Editing a minibinder against bacterial inorganic pyrophosphatase

The target is a bacterial inorganic pyrophosphatase: MAVTMIVEIPKGSSNKYEMDHDSGAIFLNRTLFTATRYPADYGFIPDTLADDGDPLDALALVSEPTFPGCRIHIRPIGVFLMEDQGRSDHKILGVPVADPLWSGASDLDAVPAHLLRELEHFFAVYKDLEDAKTATIGWRPVEEAEATIARAIAAAGS

The starting minibinder, which serves as the first baseline: GEFTEEEREELENFRNFEQYYMQQFQQNPALLRGEEPDERQFLRQFLRQLRHFLGWFERFRRRQ

Folding the sequences together gives this model.
């Protein structure tokens, strides 16, 4: 399975960019209050609807950061489950389909364990100074990622 | 519709690439000088991505 992701926040950024759904324009929402930086390209899968009413979130394991608004074709390899202020918040983890570094990657086993821990740690702490609480649940396998994407696509078409 | 979906995506990527980097250079002209290590890295990333798009446009133009 391959899907298109639209990048909002490039890897290494402390600036939290967001796309306005109606105009397609990219706005700076805020700079993170902590000394943390996004550990991967972060954005959303267009034409999807997650349970929170927004498009489904996604992370791309890029070697070099892209830029806000960049469309990347990713292969999903897993899904990260967390809660953000008590709400369920699922993030698809994918690899760029065109990146030969990841050509054999089909699931989370292809990802160095430390990188998965870095991603989890970032989402556990990145809002600590904003009076917002996050709680990580953990990683789920590629089959659950694919089911999550399929449900989000179907929800957007209804 | 004469553009393929792949071509349309690449054109959109170029538009967003240009918009982002022009804004960054306007807000912080030192990034163009690239004298500090982080400024040099930023400029290298810009030039790498620019080279990609220029190569794509040259191939696209030849197909027309």
């Amino acid at each position: 399975m391959a899907v298109t992701m639209i990048v909002e926040i490039p890897k290494g950024s402390s600036n939290k960019y967001e796309m306005d759904h109606d105009s397609g324009a990219i706005f700076l929402n805020r700079t993170l209050f902590t000394a943390t930086r996004y550990p991967a390209d972060y954005g959303f899968i267009p034409d999807t609807l997650a349970d929170d009413g927004d498009p489904l979130d996604a992370l791309a394991l890029v070697s070099e950061p892209t830029f806000p608004g960049c469309r990347i074709h990713i292969r999903p390899i897993g899904v990260f489950l967390m809660e953000d202020q008590g709400r369920s918040d699922h993030k698809i983890l994918g690899v760029p389909v065109a990146d030969p570094l990841w050509s054999g990657a089909s699931d989370l086993d292809a990802v160095p364990a430390h990188l998965l821990r870095e991603l989890e740690h970032f989402f556990a702490v990145y809002k600590d100074l904003e009076d917002a609480k996050t709680a990580t649940i953990g990683w789920r396998p590629v089959e659950e990622a694919e089911a999550t994407i399929a449900r989000a696509i179907a929800a957007a078409g209804s | 519709g004469e553009f393929t979906e792949e071509e349309r995506e690449e054109l959109e990527n170029f538009r967003n690439f240009e918009q982002y980097y022009m804004q960054q250079f306007q807000q912080n002209p030192a990034l163009l000088r690239g004298e500090e290590p982080d400024e040099r890295q930023f400029l290298r990333q810009f030039l790498r991505q620019l080279r990609h798009f220029l190569g794509w446009f040259e191939r696209f133009r030849r197909r027309q």

Nothing here is measured: all structures and effects on binding are a model's predictions.

1. Arg48Lys changes a residue in the binder's third helix that lies against target Glu64 and forms a salt bridge with it. Binding after the edit is predicted to be about the same, and the baseline stands. Lysine keeps the positive charge, but the variant cannot be placed reliably, so the fate of the bridge is unknown.

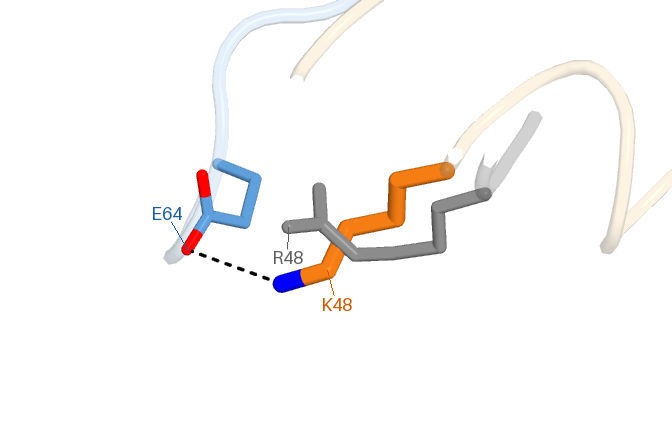
Arg48Lys beside target Glu64, with the old side chain gray, the new one orange and the target blue. In every panel, a dashed line is a polar contact in that particular model; a bond that most other predictions lack is treated as absent in the text.

2. Gln49Tyr replaces a third-helix glutamine that hydrogen-bonds to the backbone of target Pro65 and rests on target Phe67. The variant shows essentially no change in predicted affinity and is set aside. Its position is too uncertain to tell whether the ring finds a partner.

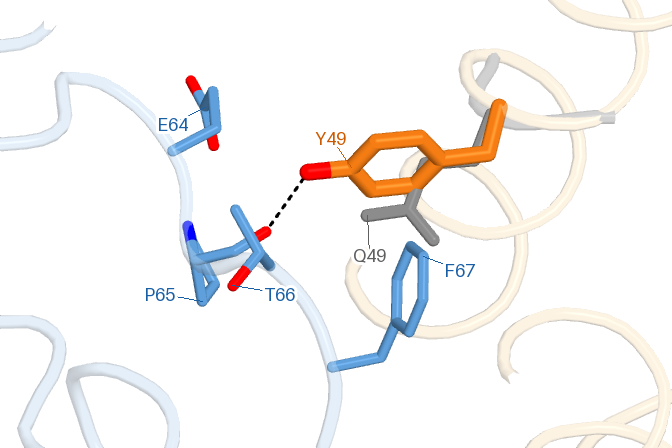
Gln49Tyr with target residues Glu64 to Phe67.

3. Asp38Glu, Gln45Ile and Gln49Phe all fall in the third helix. Asp38 has no lasting contact, both glutamines touch target Pro65, and Gln49 also meets target Phe67. Against the baseline, this variant ranks higher for predicted binding, and all three edits carry forward. Ile45 lies against target Glu64 and Pro65, Phe49 covers target Thr66 and Phe67, and Glu38 remains free. Nonpolar side chains probably suit this loop's proline and phenylalanine rings, though no edit can be credited alone.

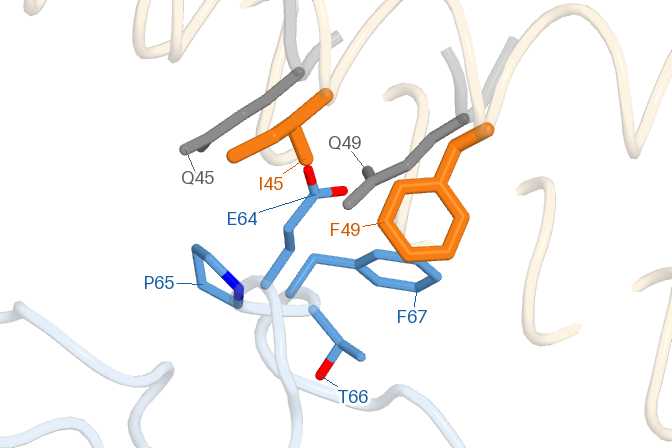
Gln49Phe and Gln45Ile with target residues Glu64 to Phe67.

4. Tyr20Trp and Gln24Met alter the first helix, where Tyr20 contacts target Phe67 and Pro68, and Gln24 only grazes target Tyr17. Binding after these edits is predicted to improve, giving a new baseline. Trp20 keeps both partners and Met24 settles against target Tyr17. The binder shifts, and its Gln23 and Gln41 gain hydrogen bonds to the target backbone. Together the edits may bury more nonpolar surface.

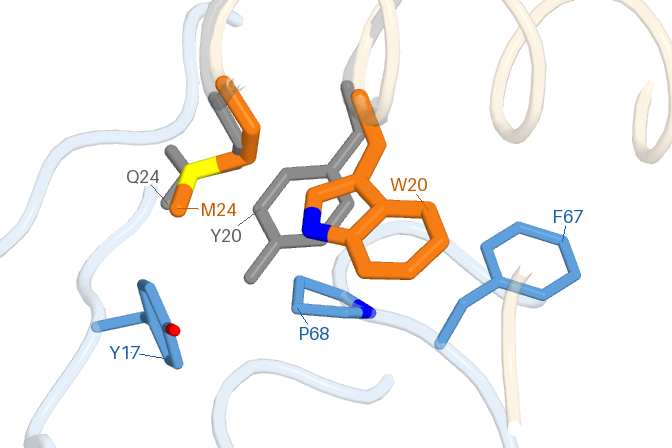
Tyr20Trp and Gln24Met with target Tyr17, Phe67 and Pro68, the old binder laid onto the new pose.

5. Asn13Gln lengthens a first-helix residue bonded to the backbone of target Arg71, while Ile45Val shortens one that now touches target Pro10, Pro65 and Phe67. The variant shows a loss in predicted affinity and is dropped. Gln13 keeps the bond and adds contacts, but Val45 reaches only target Phe67. Lost packing against the prolines is a plausible cause, although the longer amide may also carry a cost.

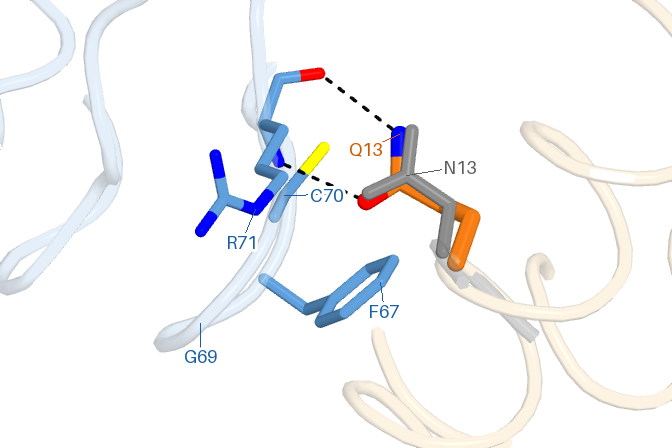
Asn13Gln with target Phe67, Gly69, Cys70 and Arg71.

6. Phe17Leu, in the first helix, and Ile45Gln change two residues that meet target Phe67; Ile45 also touches target Pro10 and Pro65. Compared with the baseline, the variant ranks far lower for predicted binding and is discarded. No dependable pose emerges. Removing an aromatic ring while introducing a polar amide may weaken the nonpolar cover around target Phe67.

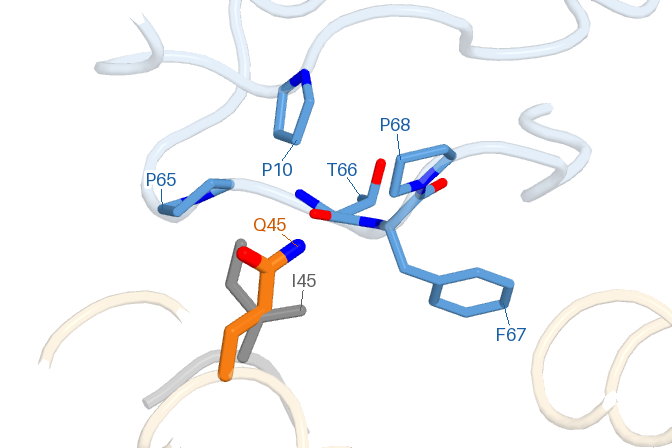
Ile45Gln with target Pro10 and Pro65 to Pro68, the variant laid onto the earlier design's pose.

7. Gln41Met removes a third-helix amide that hydrogen-bonds to the backbone of target Lys11. Predicted binding after the edit is about unchanged, so the baseline keeps glutamine. Met41 lies along target Gly12 and Ser13, and binder Glu38 gains hydrogen bonds to target Ser13 and Asn15. These contacts may offset the lost bond.

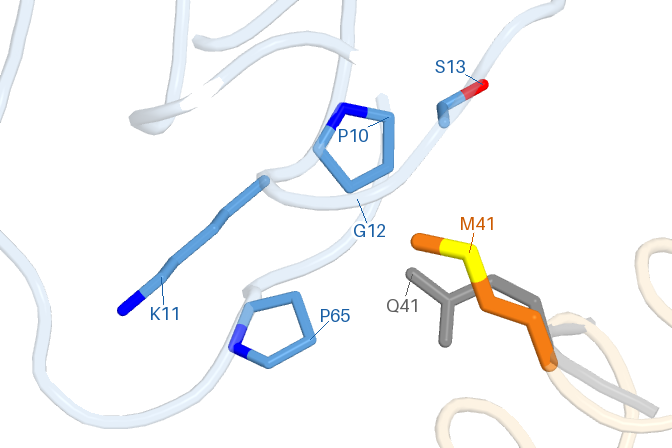
Gln41Met with target Pro10 to Ser13 and Pro65.

8. Asn16Arg and Glu38Lys introduce two positive charges. First-helix Asn16 bonds to the backbone of target Gly69, while Glu38 now hydrogen-bonds to target Ser14 and pairs with target Arg37. The variant shows a large loss in predicted affinity and is rejected. Its placement is uncertain. Arginine may be too long for the close backbone contact, but its effect cannot be separated from the charge reversal.

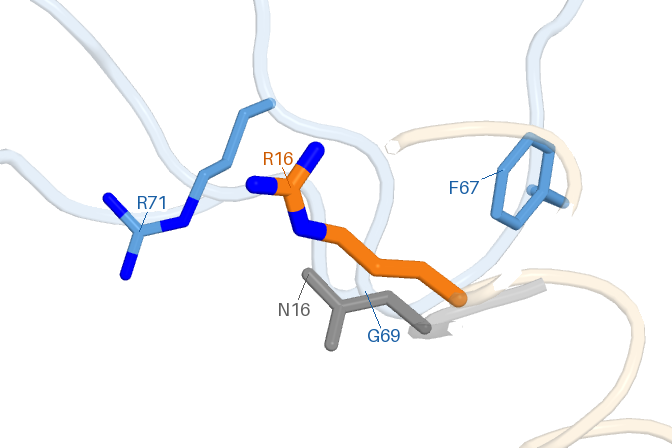
Asn16Arg with target Phe67, Gly69 and Arg71.

9. Gln41Glu puts an acid in place of the amide bonded to the backbone of target Lys11. Set against the baseline, the variant ranks higher for predicted binding and replaces it. Glu41 hydrogen-bonds to target Ser13 and the backbone of target Ser14 and Asn15, and forms a salt bridge with target Arg37. A carboxylate likely fits because the site offers several hydrogen-bond donors beside a positive charge. Binder Trp20 and Met24 also gain contact with target Ile26.

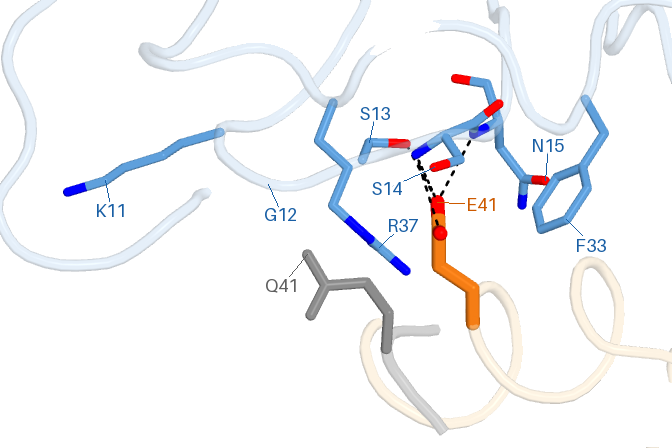
Gln41Glu with target Lys11 to Asn15, Phe33 and Arg37.

10. Glu38Asp shortens a side chain by one methylene group. In the current baseline, Glu38 lies against target Arg30 and Phe33, forms a salt bridge with that arginine, and bonds through its own backbone to target Asn15. Binding after the edit is predicted to fall sharply, so glutamate stays. The variant has no reliable pose. Since charge is conserved, the shorter side chain may pack less well or hold its charge in an unsuitable place.

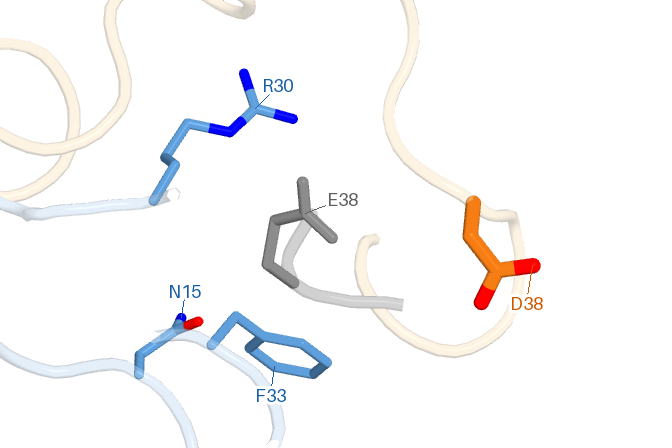
Glu38Asp with target Asn15, Arg30 and Phe33, the variant laid onto the earlier design's pose.

11. Gln27Leu and Glu38Met make two polar residues nonpolar. First-helix Gln27 bonds to the backbone of target Ile26 and touches target Phe27, while Glu38 engages target Asn15, Arg30 and Phe33. The variant shows a large drop in predicted affinity and is not kept. Leu27 makes no lasting contact, and Met38 touches only target Asn15. Losses at either site could be responsible.

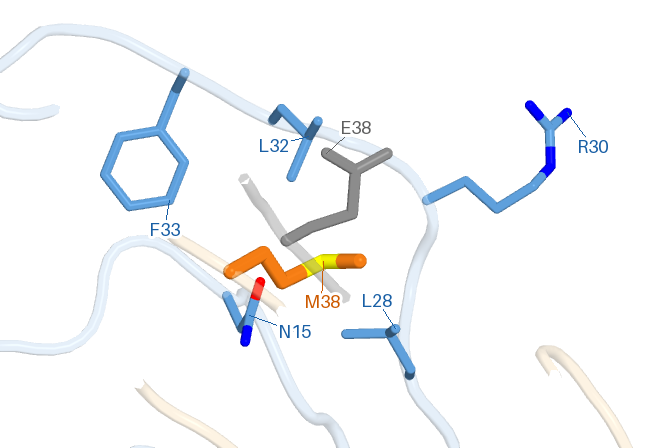
Glu38Met with target Asn15, Arg30, Phe33 and nearby leucines.

12. Asn16Gln extends the amide that bonds to the backbone of target Gly69. Relative to the baseline, the variant ranks far lower for predicted binding, and asparagine stays. Gln16 touches that glycine without bonding to it. The binder shifts, and its Glu12 loses a salt bridge with target Arg71. This close approach apparently leaves little room for a longer side chain, which also fits variant 8.

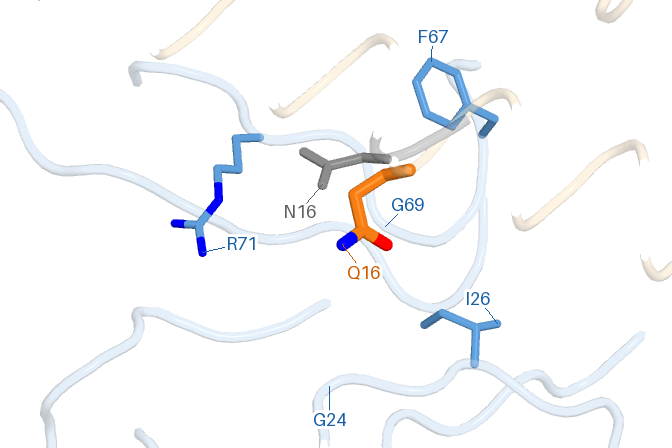
Asn16Gln with target Gly24, Ile26, Phe67, Gly69 and Arg71.

13. Glu10Met changes a first-helix residue with no steady partner, and Asn28Asp changes a loop residue that hydrogen-bonds to target Arg30. Binding after these edits is predicted to be much weaker, and the baseline stands. Aspartate would seem to suit a neighbouring arginine, but without a trustworthy pose the contacts cannot explain the result.

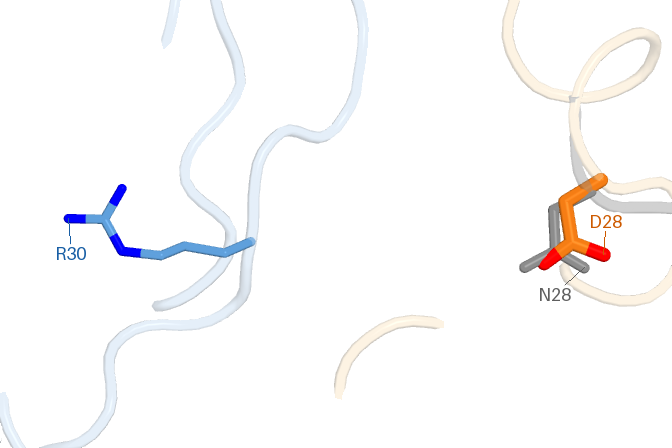
Asn28Asp with target Arg30.

14. Glu38Arg reverses the charge paired with target Arg30, and Phe49Met replaces the ring on target Thr66 and Phe67. The variant shows about the same predicted affinity and is not adopted. Met49 keeps both partners, whereas Arg38 retains only its backbone bond to target Asn15. A new bond from binder Arg48 to the backbone of target Thr66 may compensate. The salt bridge from binder position 38 thus seems dispensable here, which casts more suspicion on Asn16Arg and Gln27Leu in variants 8 and 11.

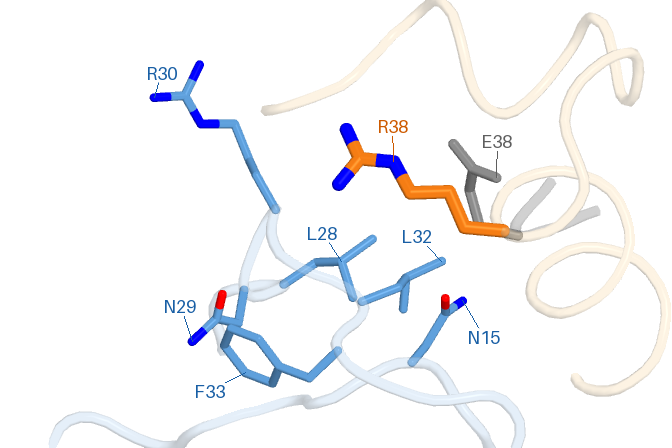
Glu38Arg with target Asn15, Arg30, Phe33 and their neighbours.

15. Glu9Asn alters a first-helix residue hydrogen-bonded to target His73, and Gln27Tyr replaces the amide bonded to the backbone of target Ile26. Benchmarked against the baseline, the variant ranks far lower for predicted binding and is dropped. Asn9 only brushes target Arg71 and His73, Tyr27 has no stable contact, and binder Met24 leaves target Ile26 and Phe27. The helix probably loses a polar anchor near each end.

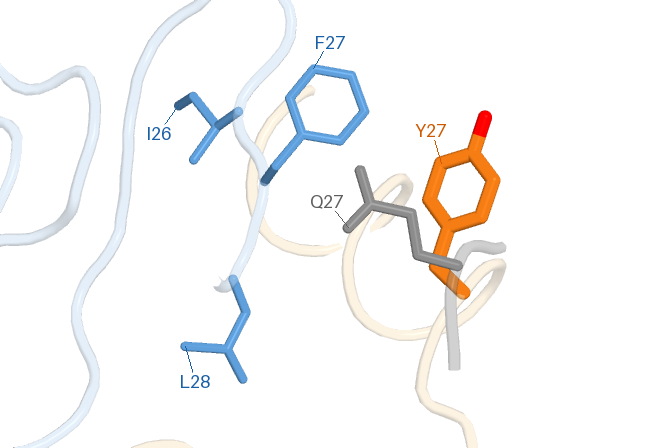
Gln27Tyr with target Ile26, Phe27 and Leu28.

16. Glu18Met changes a first-helix residue without a lasting contact, while Asn28Asp again changes the loop residue bonded to target Arg30. Binding after this pair is predicted to improve, and both edits enter the baseline. Asp28 forms a salt bridge with that arginine, binder Leu31 gains contact with target Leu28, and Met18 remains free. Charge pairing is a plausible benefit, yet variant 13 shares Asn28Asp and fares much worse. The accompanying edit evidently matters, for reasons the contacts do not show.

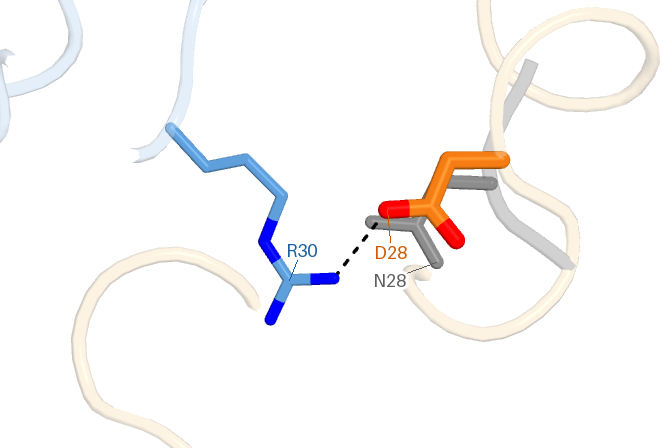
Asn28Asp beside target Arg30.

17. Gln23Arg replaces a first-helix residue that touches target Ala25 and bonds to the backbone of target Ile26. Phe42Tyr adds a hydroxyl to a third-helix ring that skims target Asn15 and Tyr17. The variant shows a large loss in predicted affinity and is discarded. It cannot be positioned with confidence. Arginine may disrupt the backbone bond, or the hydroxyl may be buried without a partner.

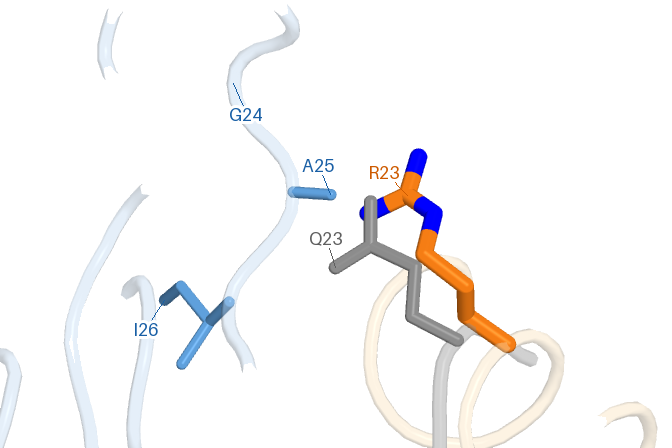
Gln23Arg with target Gly24, Ala25 and Ile26.

18. Trp20Tyr and Ile45Gln restore two starting residues. Trp20 spans target Tyr17, Ile26, Phe67 and Pro68, and Ile45 rests on target Phe67. Against the baseline, the variant ranks far lower for predicted binding, and neither edit is kept. Tyr20 misses target Ile26, while Gln45 trades target Phe67 for Pro65 and a hydrogen bond to Glu64. The binder shifts and loses its salt bridge with target Arg71. The new polar contact apparently cannot repay these losses.

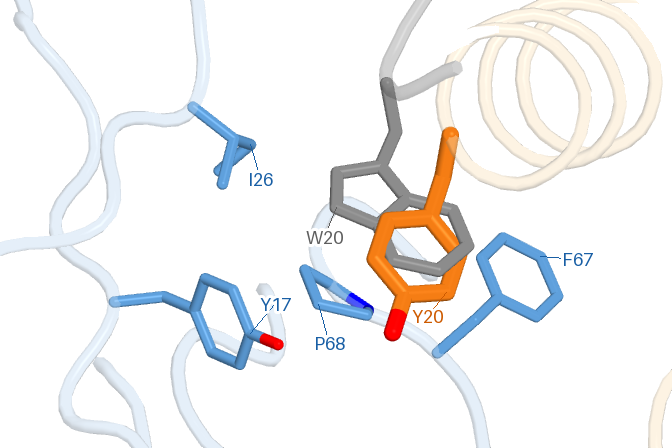
Trp20Tyr with target Tyr17, Ile26, Phe67 and Pro68.

The best design overall is variant 16, which ranks far above the start for predicted binding and has a confidently modelled interface. It carries Glu18Met, Tyr20Trp, Gln24Met, Asn28Asp, Asp38Glu, Gln41Glu, Gln45Ile and Gln49Phe.

Its sequence: GEFTEEEREELENFRNFMQWYMQMFQQDPALLRGEEPEEREFLRIFLRFLRHFLGWFERFRRRQ

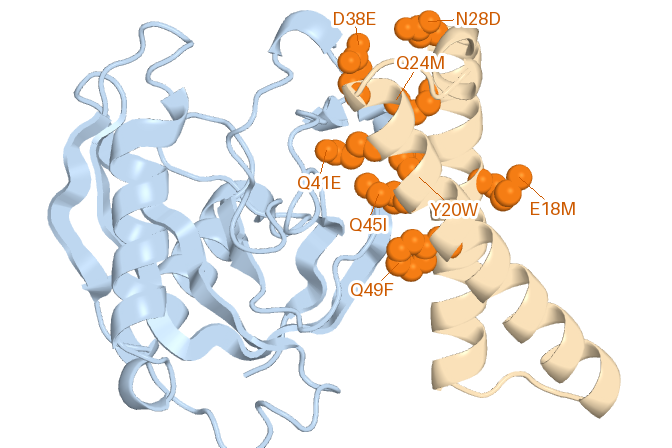
The final complex, with the target pale blue, the binder pale orange and side chains that differ from the start as orange spheres.

The predictions favor a binder with a nonpolar centre and closely fitted polar edges. Binder Phe17, Trp20, Ile45, Phe49 and Phe53 surround target Phe67, while Trp20 and Met24 extend the cover to target Tyr17 and Ile26. Large hydrophobic side chains suit these positions, and methionine appears tolerable at 49.

At the edges, the predictions favor acids facing the target's arginines: most clearly binder Glu41 at target Arg37 and the Ser13 to Asn15 loop, along with binder Glu12 at target Arg71 and binder Asp28, Glu38 and Glu39 at target Arg30. They also favor keeping binder Glu9 opposite target His73, and the binder amides Asn13, Asn16, Gln23 and Gln27 beside the target backbone.

The clearest changes to avoid are lengthening binder Asn16 and shortening binder Glu38, where a single methylene group carries a large predicted cost. Paired edits also argue, less directly, against smaller or more polar residues at binder positions 17, 20 and 45, and against replacing the glutamines at 23 and 27.